# Refining a minibinder against archaemetzincin

The target is archaemetzincin from Candidatus Thorarchaeota.

Target sequence: MCIFCFEGTPRELVDRLVDTNQDWFKRHFTEVLIHSEDLAVPEWSFVANRQQYKARFFLQALEDHAYLSNHALGVVDLDLFVPDLNFIFGSAQFGGNAIVALPRLRQSFYGLPNDDTIFFQRTVKEVFHELGHVMGLRHCTNYCVMQFSNSLADTDHKPDTYCKDCIRRLE

Starting binder: FEGEPLTFDEVVEIVEEYGDPDDYFVNVEFENGKTKGLSFERFKERKDELLNLIESGENLKFYIYPYQH

Computed backbone of the complex, before any changes:
């Protein structure tokens, strides 16, 4: 699989994500590469009355650049939405690509003091959740990273691991 | 993946009549079991490429799924 940074994404975060979780990426994917060039933000995805970007166009940008890999992860430091939701932490295609949105994972988004540790932990959980969808996992009601997160509190309360039932589905 | 595989024309008919390109994507499954996800717009743009693969003997399967969050 290949990881792409959209313009404005802190590459150090993505480098740390892969370095810290090398065994996880090797277990679930044959190879992981971080693409050396940033992807352009699809500026037409911006909705002015929301001050947010429509997520589908970021997945399209991955489709246009992911010919070198069967699966791509896009990391986006912009606030994303889909028409039926006020925001998303990420979006994924079964057997396809995924994106993760960083802004709402930060304490500073809510006017709180910065906490790099909690930001990284939340990012790991969201990446594993969306890549779980890429691998064909649905939402789970067990203590599992595949729990649906409707809020940041939901993300904080779930683990960064797949439950035994989800692991069995991946075999 | 769940559901019955569809033809190219069936995918286009279903999404245009009953679907929303914002809510659904197309999963393309290749004979070797590898998969690719395409937005509906990109799926339509690649009609000739996909049909040429089928003509050359590739057993492609198309599925419609909602985006996951």
């Amino acid at each position: 699989m290949c990881i792409f940074c959209f313009e404005g994404t802190p590459r150090e975060l993505v480098d740390r994500l892969v370095d810290t979780n090398q065994d996880w990426f090797k277990r679930h994917f044959t190879e992981v590469l971080i693409h050396s060039e940033d992807l352009a933000v699809p500026e037409w995805s911006f909705v002015a009355n929301r001050q947010q970007y429509k997520a589908r166009f970021f997945l399209q940008a991955l489709e246009d650049h992911a010919y070198l890999s069967n699966h791509a992860l896009g990391v986006v430091d912009l606030d994303l939405f889909v028409p039926d939701l006020n925001f998303i932490f990420g979006s994924a295609q079964f057997g396809g690509n995924a994106i993760v949105a960083l802004p709402r994972l930060r304490q500073s988004f809510y006017g709180l003091p910065n906490d790099d540790t909690i930001f990284f932990q939340r990012t790991v959980k969201e990446v594993f959740h969306e890549l779980g969808h890429v691998m064909g996992l649905r939402h789970c009601t067990n203590y599992c990273v595949m729990q649906f997160s409707n809020s940041l509190a939901d993300t904080d309360h779930k683990p960064d691991t797949y439950c035994k039932d989800c692991i069995r589905r991946l075999e | 993946f769940e559901g019955e595989p569809l033809t190219f024309d069936e995918v286009v008919e279903i999404v245009e009549e009953y679907g929303d390109p914002d809510d659904y994507f197309v999963n393309v499954e290749f004979e070797n079991g590898k998969t690719k996800g395409l937005s509906f717009e990109r799926f339509k743009e690649r009609k000739d490429e996909l049909l040429n693969l089928i003509e050359s003997g590739e057993n492609l399967k198309f599925y419609i799924y909602p985006y996951q969050h």

All structures and outcomes here are computed predictions, plausible but untested by experiment.

## 1. E2Q and S39H

Binder loop residue E2 forms a salt bridge with target R138, while S39, also in a loop, hydrogen-bonds to target Q60 and E63. The mutant scores far below the parent, the best design so far. The model cannot place it reliably, so neither change can be singled out.

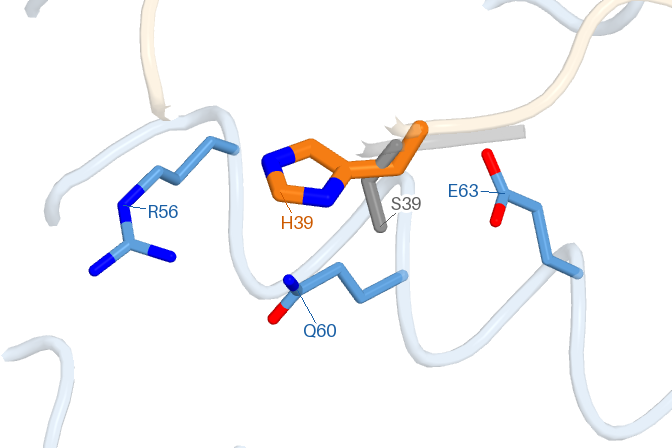
S39H beside target R56, Q60 and E63, with the old side chain gray, the new one orange and target residues blue. Each close-up shows one of several predicted models, with close polar atoms joined by dashes; only those that persist from model to model count as bonds in the text.

## 2. R42P

R42, in the binder's second helix, rests against target Q60 and forms a salt bridge with target D64. Proline is expected to reduce affinity sharply, and no dependable binding pose emerges. It removes the positive charge and probably disturbs the helix too.

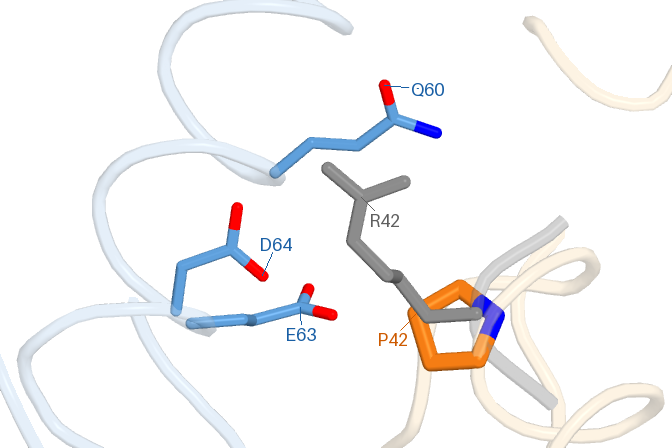
R42P with target Q60, E63 and D64.

## 3. H69Q

The binder's last residue, H69, nestles against target V82, L85 and I88 and hydrogen-bonds to target S91 and, through its backbone, H129. The modelled interface improves, and this mutant becomes the parent.

Glutamine keeps all these contacts except L85, and farther away binder K34 now meets target N70. A flexible amide may suit this partly hydrophobic pocket better than a rigid ring while still bonding to the serine.

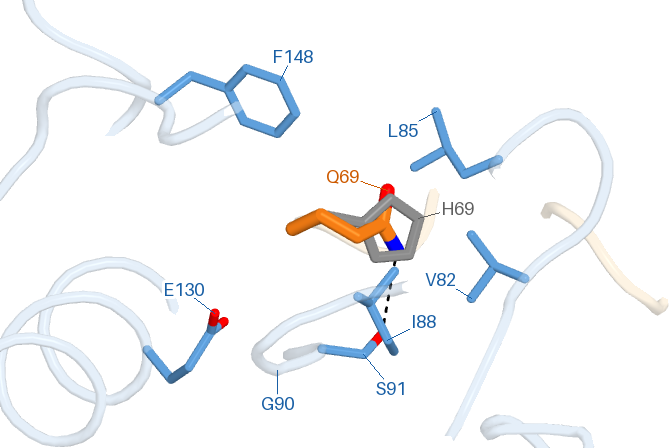
H69Q among target V82, L85, I88, G90, S91, E130 and F148.

## 4. F25Y and L38Y

F25, on the binder's first strand, lies against target Q93 and F94; L38, on the second, contacts target E63. The pair scores well below the parent.

Y25 trades packing against target F94 for a hydrogen bond to its backbone, and Y38 only grazes the target. Binder N27 and T35 lose their hydrogen bonds to the backbone of target F94 and G95, suggesting that one or both tyrosines unsettle the strands.

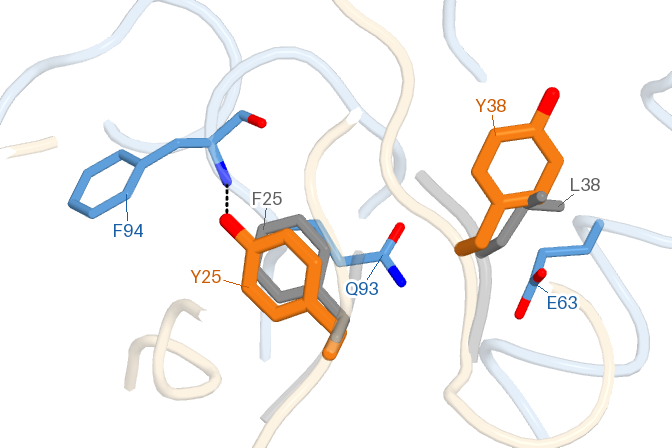
F25Y and L38Y with target E63, Q93 and F94.

## 5. Q68I

In the binder's tail, Q68 uses its backbone to hydrogen-bond with target S91 and A92, and it leans on target F94 and H133. With isoleucine, the modelled interface deteriorates.

The backbone bonds survive and packing extends to target A92 and H139, but binder Y65 loses contact with target F94. A branched, nonpolar side chain may be a poor match beside the histidines, despite touching more residues.

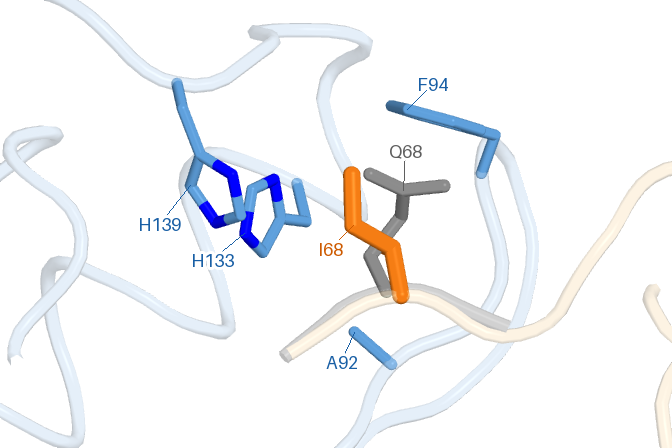
Q68I with target A92, F94, H133 and H139.

## 6. L38F and E41M

Binder L38 contacts target E63, and E41, in the second helix, forms a salt bridge with target R56. Together the changes are expected to reduce affinity greatly.

Both new side chains merely brush the target. Losing the salt bridge may matter, as may the ring at position 38, where tyrosine also made little contact.

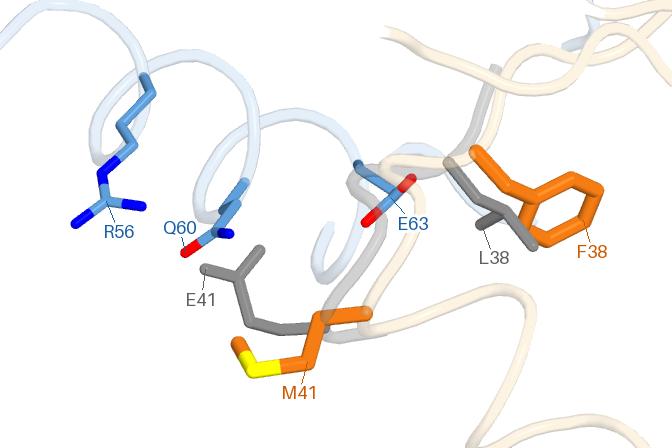
L38F and E41M with target R56, Q60 and E63.

## 7. G19N and N27Q

Binder loop residue G19 has no lasting target contact, while N27, on the first strand, hydrogen-bonds to the backbone of target F94. This mutant scores above the parent and replaces it.

N19 stays clear of the target, and Q27 preserves the hydrogen bond. Binder D20 takes over the salt bridge to target R56 from binder E41, which now bonds to target Q60. A subtle repositioning of the acidic loop could explain the gain, though neither change is tested alone.

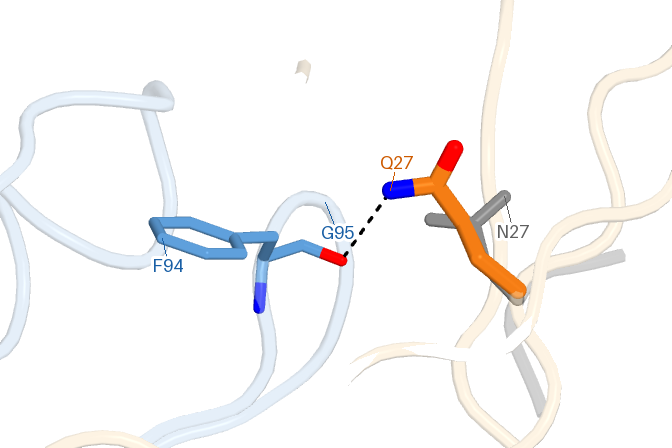
N27Q with target F94 and G95.

## 8. P5E and E29K

Neither P5, in the binder's opening loop, nor E29, on its first strand, touches the target consistently. The changes are expected to enhance affinity, and both carry forward into the new parent. The new residues also stay off the target, so the contacts leave this gain unexplained.

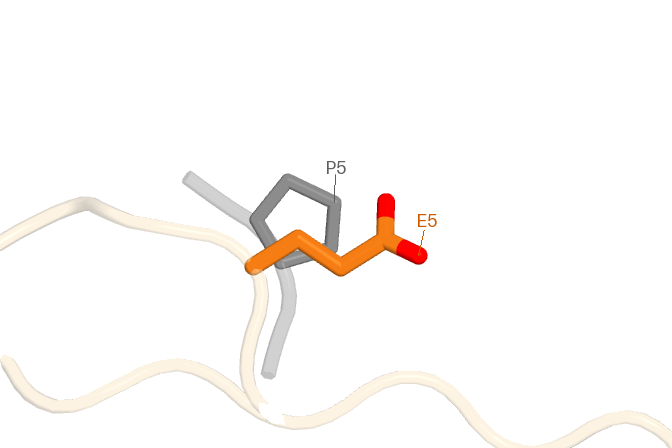
P5E, with no target residue near enough to be drawn.

## 9. R46H and E49D

Both positions lie in the binder's second helix, where R46 grazes target E63 and E49 makes no steady contact. The mutant scores about level with the parent, which is retained. Neither replacement engages the target, so this stretch seems peripheral.

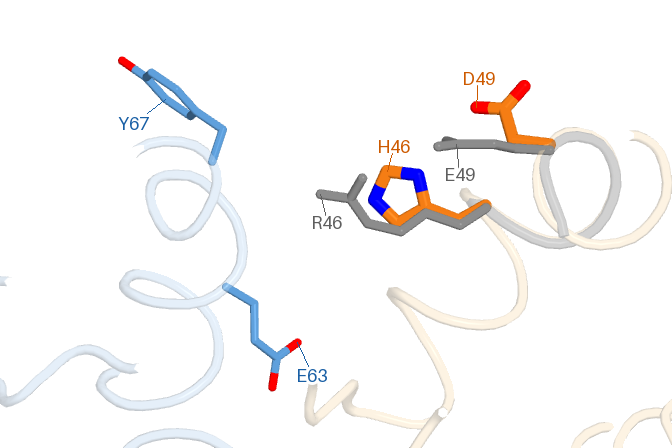
R46H and E49D with target E63 and Y67.

## 10. D20N and Q69D

Binder D20 pairs with target R56, and binder Q69 occupies the pocket at target V82, I88 and S91. Predicted affinity is reduced.

Neutral N20 gives up the salt bridge, and D69 keeps only the backbone bond to target H129. Aspartate is probably too short and too charged for the pocket, but either loss could contribute.

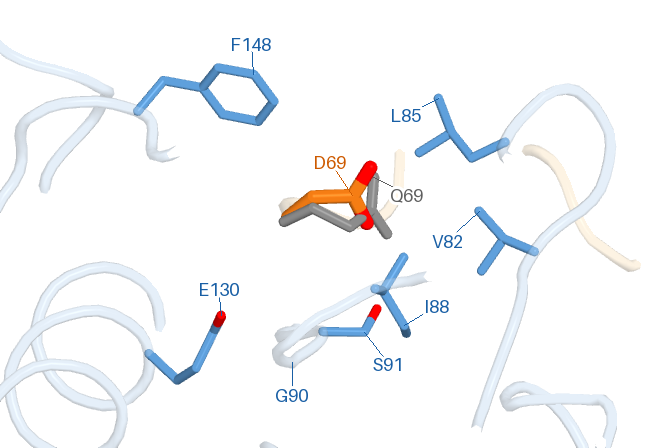
Q69D among target V82, L85, I88, G90, S91, E130 and F148.

## 11. D20P and Y67K

Binder D20 supplies a salt bridge to target R56, while the binder's Y67, in the tail, sits against target L59 and Q93. The result scores far below the parent, with no trustworthy pose. Removing an acid and replacing an aromatic ring with a positive charge could both be costly near target R56.

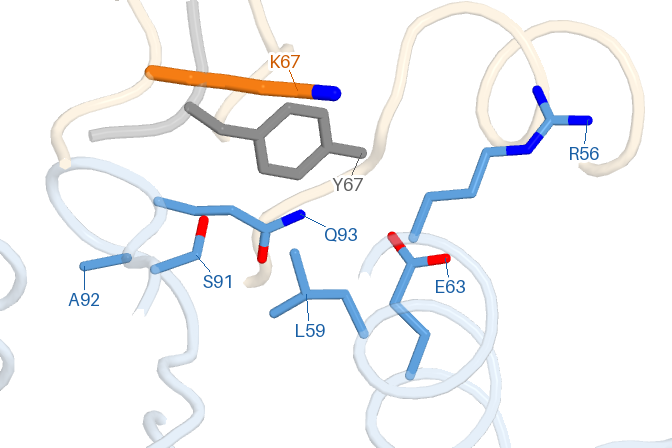
Binder Y67K with target R56, L59, E63, S91, A92 and Q93.

## 12. R42E and Q68E

Binder R42 bridges to target D64, and binder Q68 contacts target F94 and H133 alongside its backbone bonds. The modelled interface deteriorates severely.

E42 puts a negative charge next to target D64, and E68 loses contact with target F94. Binder K36 and R46 form new salt bridges with target E63 and D64, respectively, but these apparently cannot compensate. Repulsion is a likely contributor, though its share is unknown.

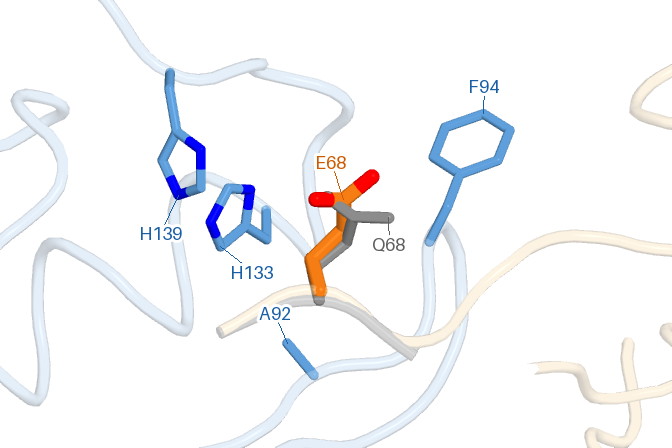
Q68E with target A92, F94, H133 and H139.

## 13. F25I

The ring of binder F25 contacts both Q93 and F94 of the target. This single change is expected to reduce affinity substantially.

Isoleucine still reaches target Q93 but not F94. Y25 lost the same packing, which suggests that the fit between the two phenylalanines matters more than hydrophobicity alone.

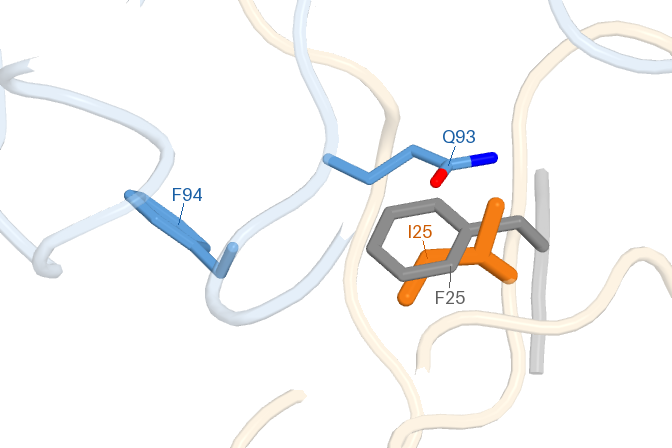
F25I with target Q93 and F94.

## 14. G37Y and R42H

G37, on the binder's second strand, lightly touches target E63, Q93, G95 and G96; binder R42 holds target Q60 and D64. The mutant scores much lower than the parent.

Y37 presses against all four neighbours and adds hydrogen bonds, but binder F25, Q27 and T35 each lose an interaction with target F94 or G95. The large ring may wedge the surfaces apart. H42 also forfeits the salt bridge, so the cause may be shared.

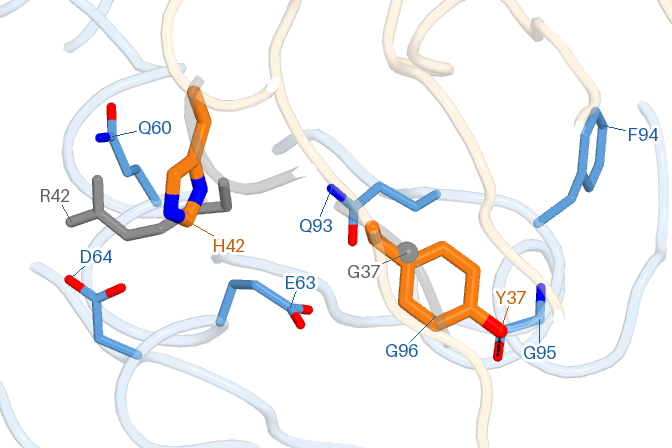
G37Y and R42H with target Q60, E63, D64, Q93, F94, G95 and G96.

## 15. P21E and Y67F

P21, in the binder's acidic loop, just brushes target R56, and the binder's Y67 contacts target L59 and Q93. The modelled interface deteriorates.

The contacts do not explain why: E21 gains a salt bridge to target R56, and F67 keeps the same packing. The proline's rigidity or the tyrosine's hydroxyl may be useful.

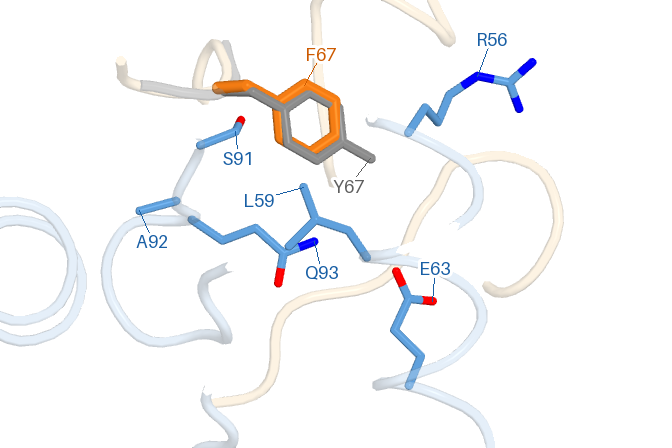
Binder Y67F with target R56, L59, E63, S91, A92 and Q93.

## 16. D20S and S39R

Binder D20 pairs with target R56, and binder S39 hydrogen-bonds to target Q60 and E63. This combination scores below the parent.

R39 forms salt bridges with target E63 and D64, but S20 leaves the target and binder D22 loses its hold on target K54 and P83. The weakened acidic loop may outweigh the new charge pairs.

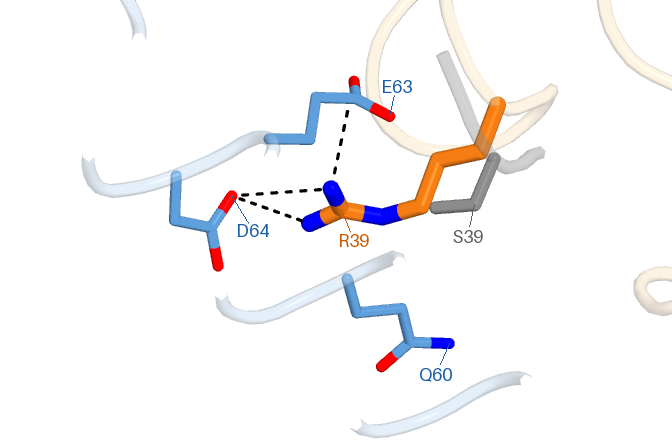
S39R with target Q60, E63 and D64.

## 17. Q68L and Q69T

In the binder's tail, Q68 lies against target F94 and H133, while Q69 contacts target V82, I88 and S91. Replacing both is expected to reduce affinity.

L68 reproduces the old contacts, whereas T69 loses target V82 and the hydrogen bond to S91. Like aspartate, threonine is probably too short, although a nonpolar residue at 68 may also carry a cost.

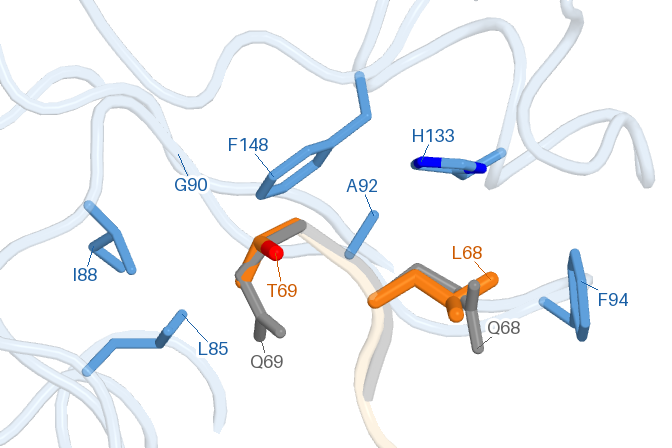
Q68L and Q69T with target L85, I88, G90, A92, F94, H133 and F148.

## 18. E49R

E49, in the binder's second helix, has no regular partner on the target. Reversing its charge leaves predicted affinity essentially unchanged, and the parent stays. Arginine finds no partner either, so charge appears to matter little here.

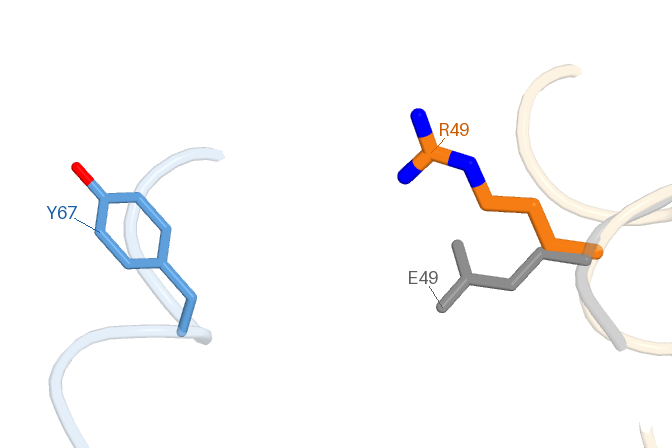
E49R with target Y67.

## 19. Y65S

Y65, on the binder's third strand, rests against target F94. Serine scores below the parent. It no longer reaches the target, and the missing aromatic contact is the likely reason.

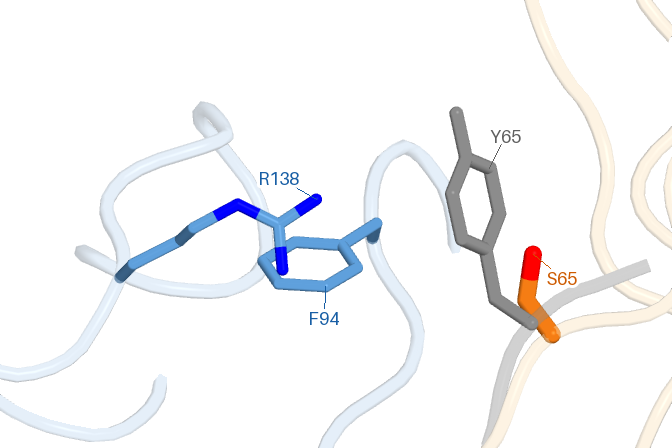
Y65S with target F94 and R138.

## The final design

The best design is mutant 8, which carries P5E, G19N, N27Q, E29K and H69Q. It scores far above the starting binder, and its interface is predicted with confidence.

Final binder: FEGEELTFDEVVEIVEEYNDPDDYFVQVKFENGKTKGLSFERFKERKDELLNLIESGENLKFYIYPYQQ

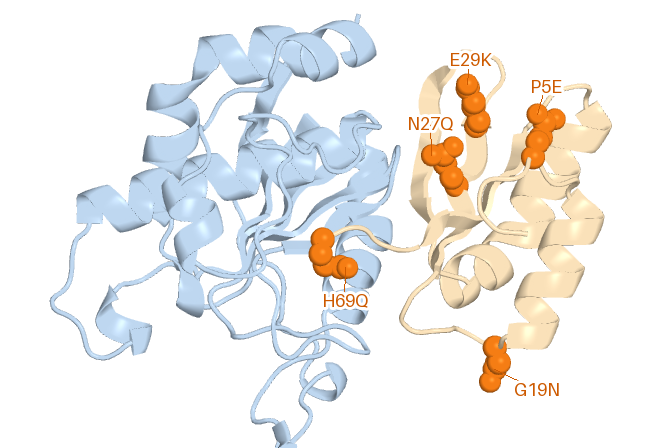
The final complex, with the target pale blue, the binder pale orange and side chains that differ from the start as orange spheres.

## What this target wants

The predictions favor aromatic side chains around target F94, namely phenylalanine at binder position 25 and tyrosine at 65, with binder Q27 and T35 bonding to the target backbone at F94 and G95. In the binder's tail, they favor Y67 against target L59 and Q93, glutamine at 68 where the backbone pairs with target S91 and A92, and a neutral, polar residue at 69 long enough to reach target V82 and S91, with glutamine the best tried.

The preferred charges complement the target: binder D20 and D22 face the basic patch at target K54 and R56, and binder R42 faces target D64. A small hydrogen-bonding serine at binder 39 fits beside target Q60 and E63, while binder position 49 is tolerant.

The models argue against proline at binder 42, branched or short replacements in the last two positions, and anything that loosens the packing around target F94. Judging from paired changes only, they also discourage rings at binder 37 and 38, an acid at 42 and removal of the acid at 20. New contacts tend not to help when established ones are lost in exchange.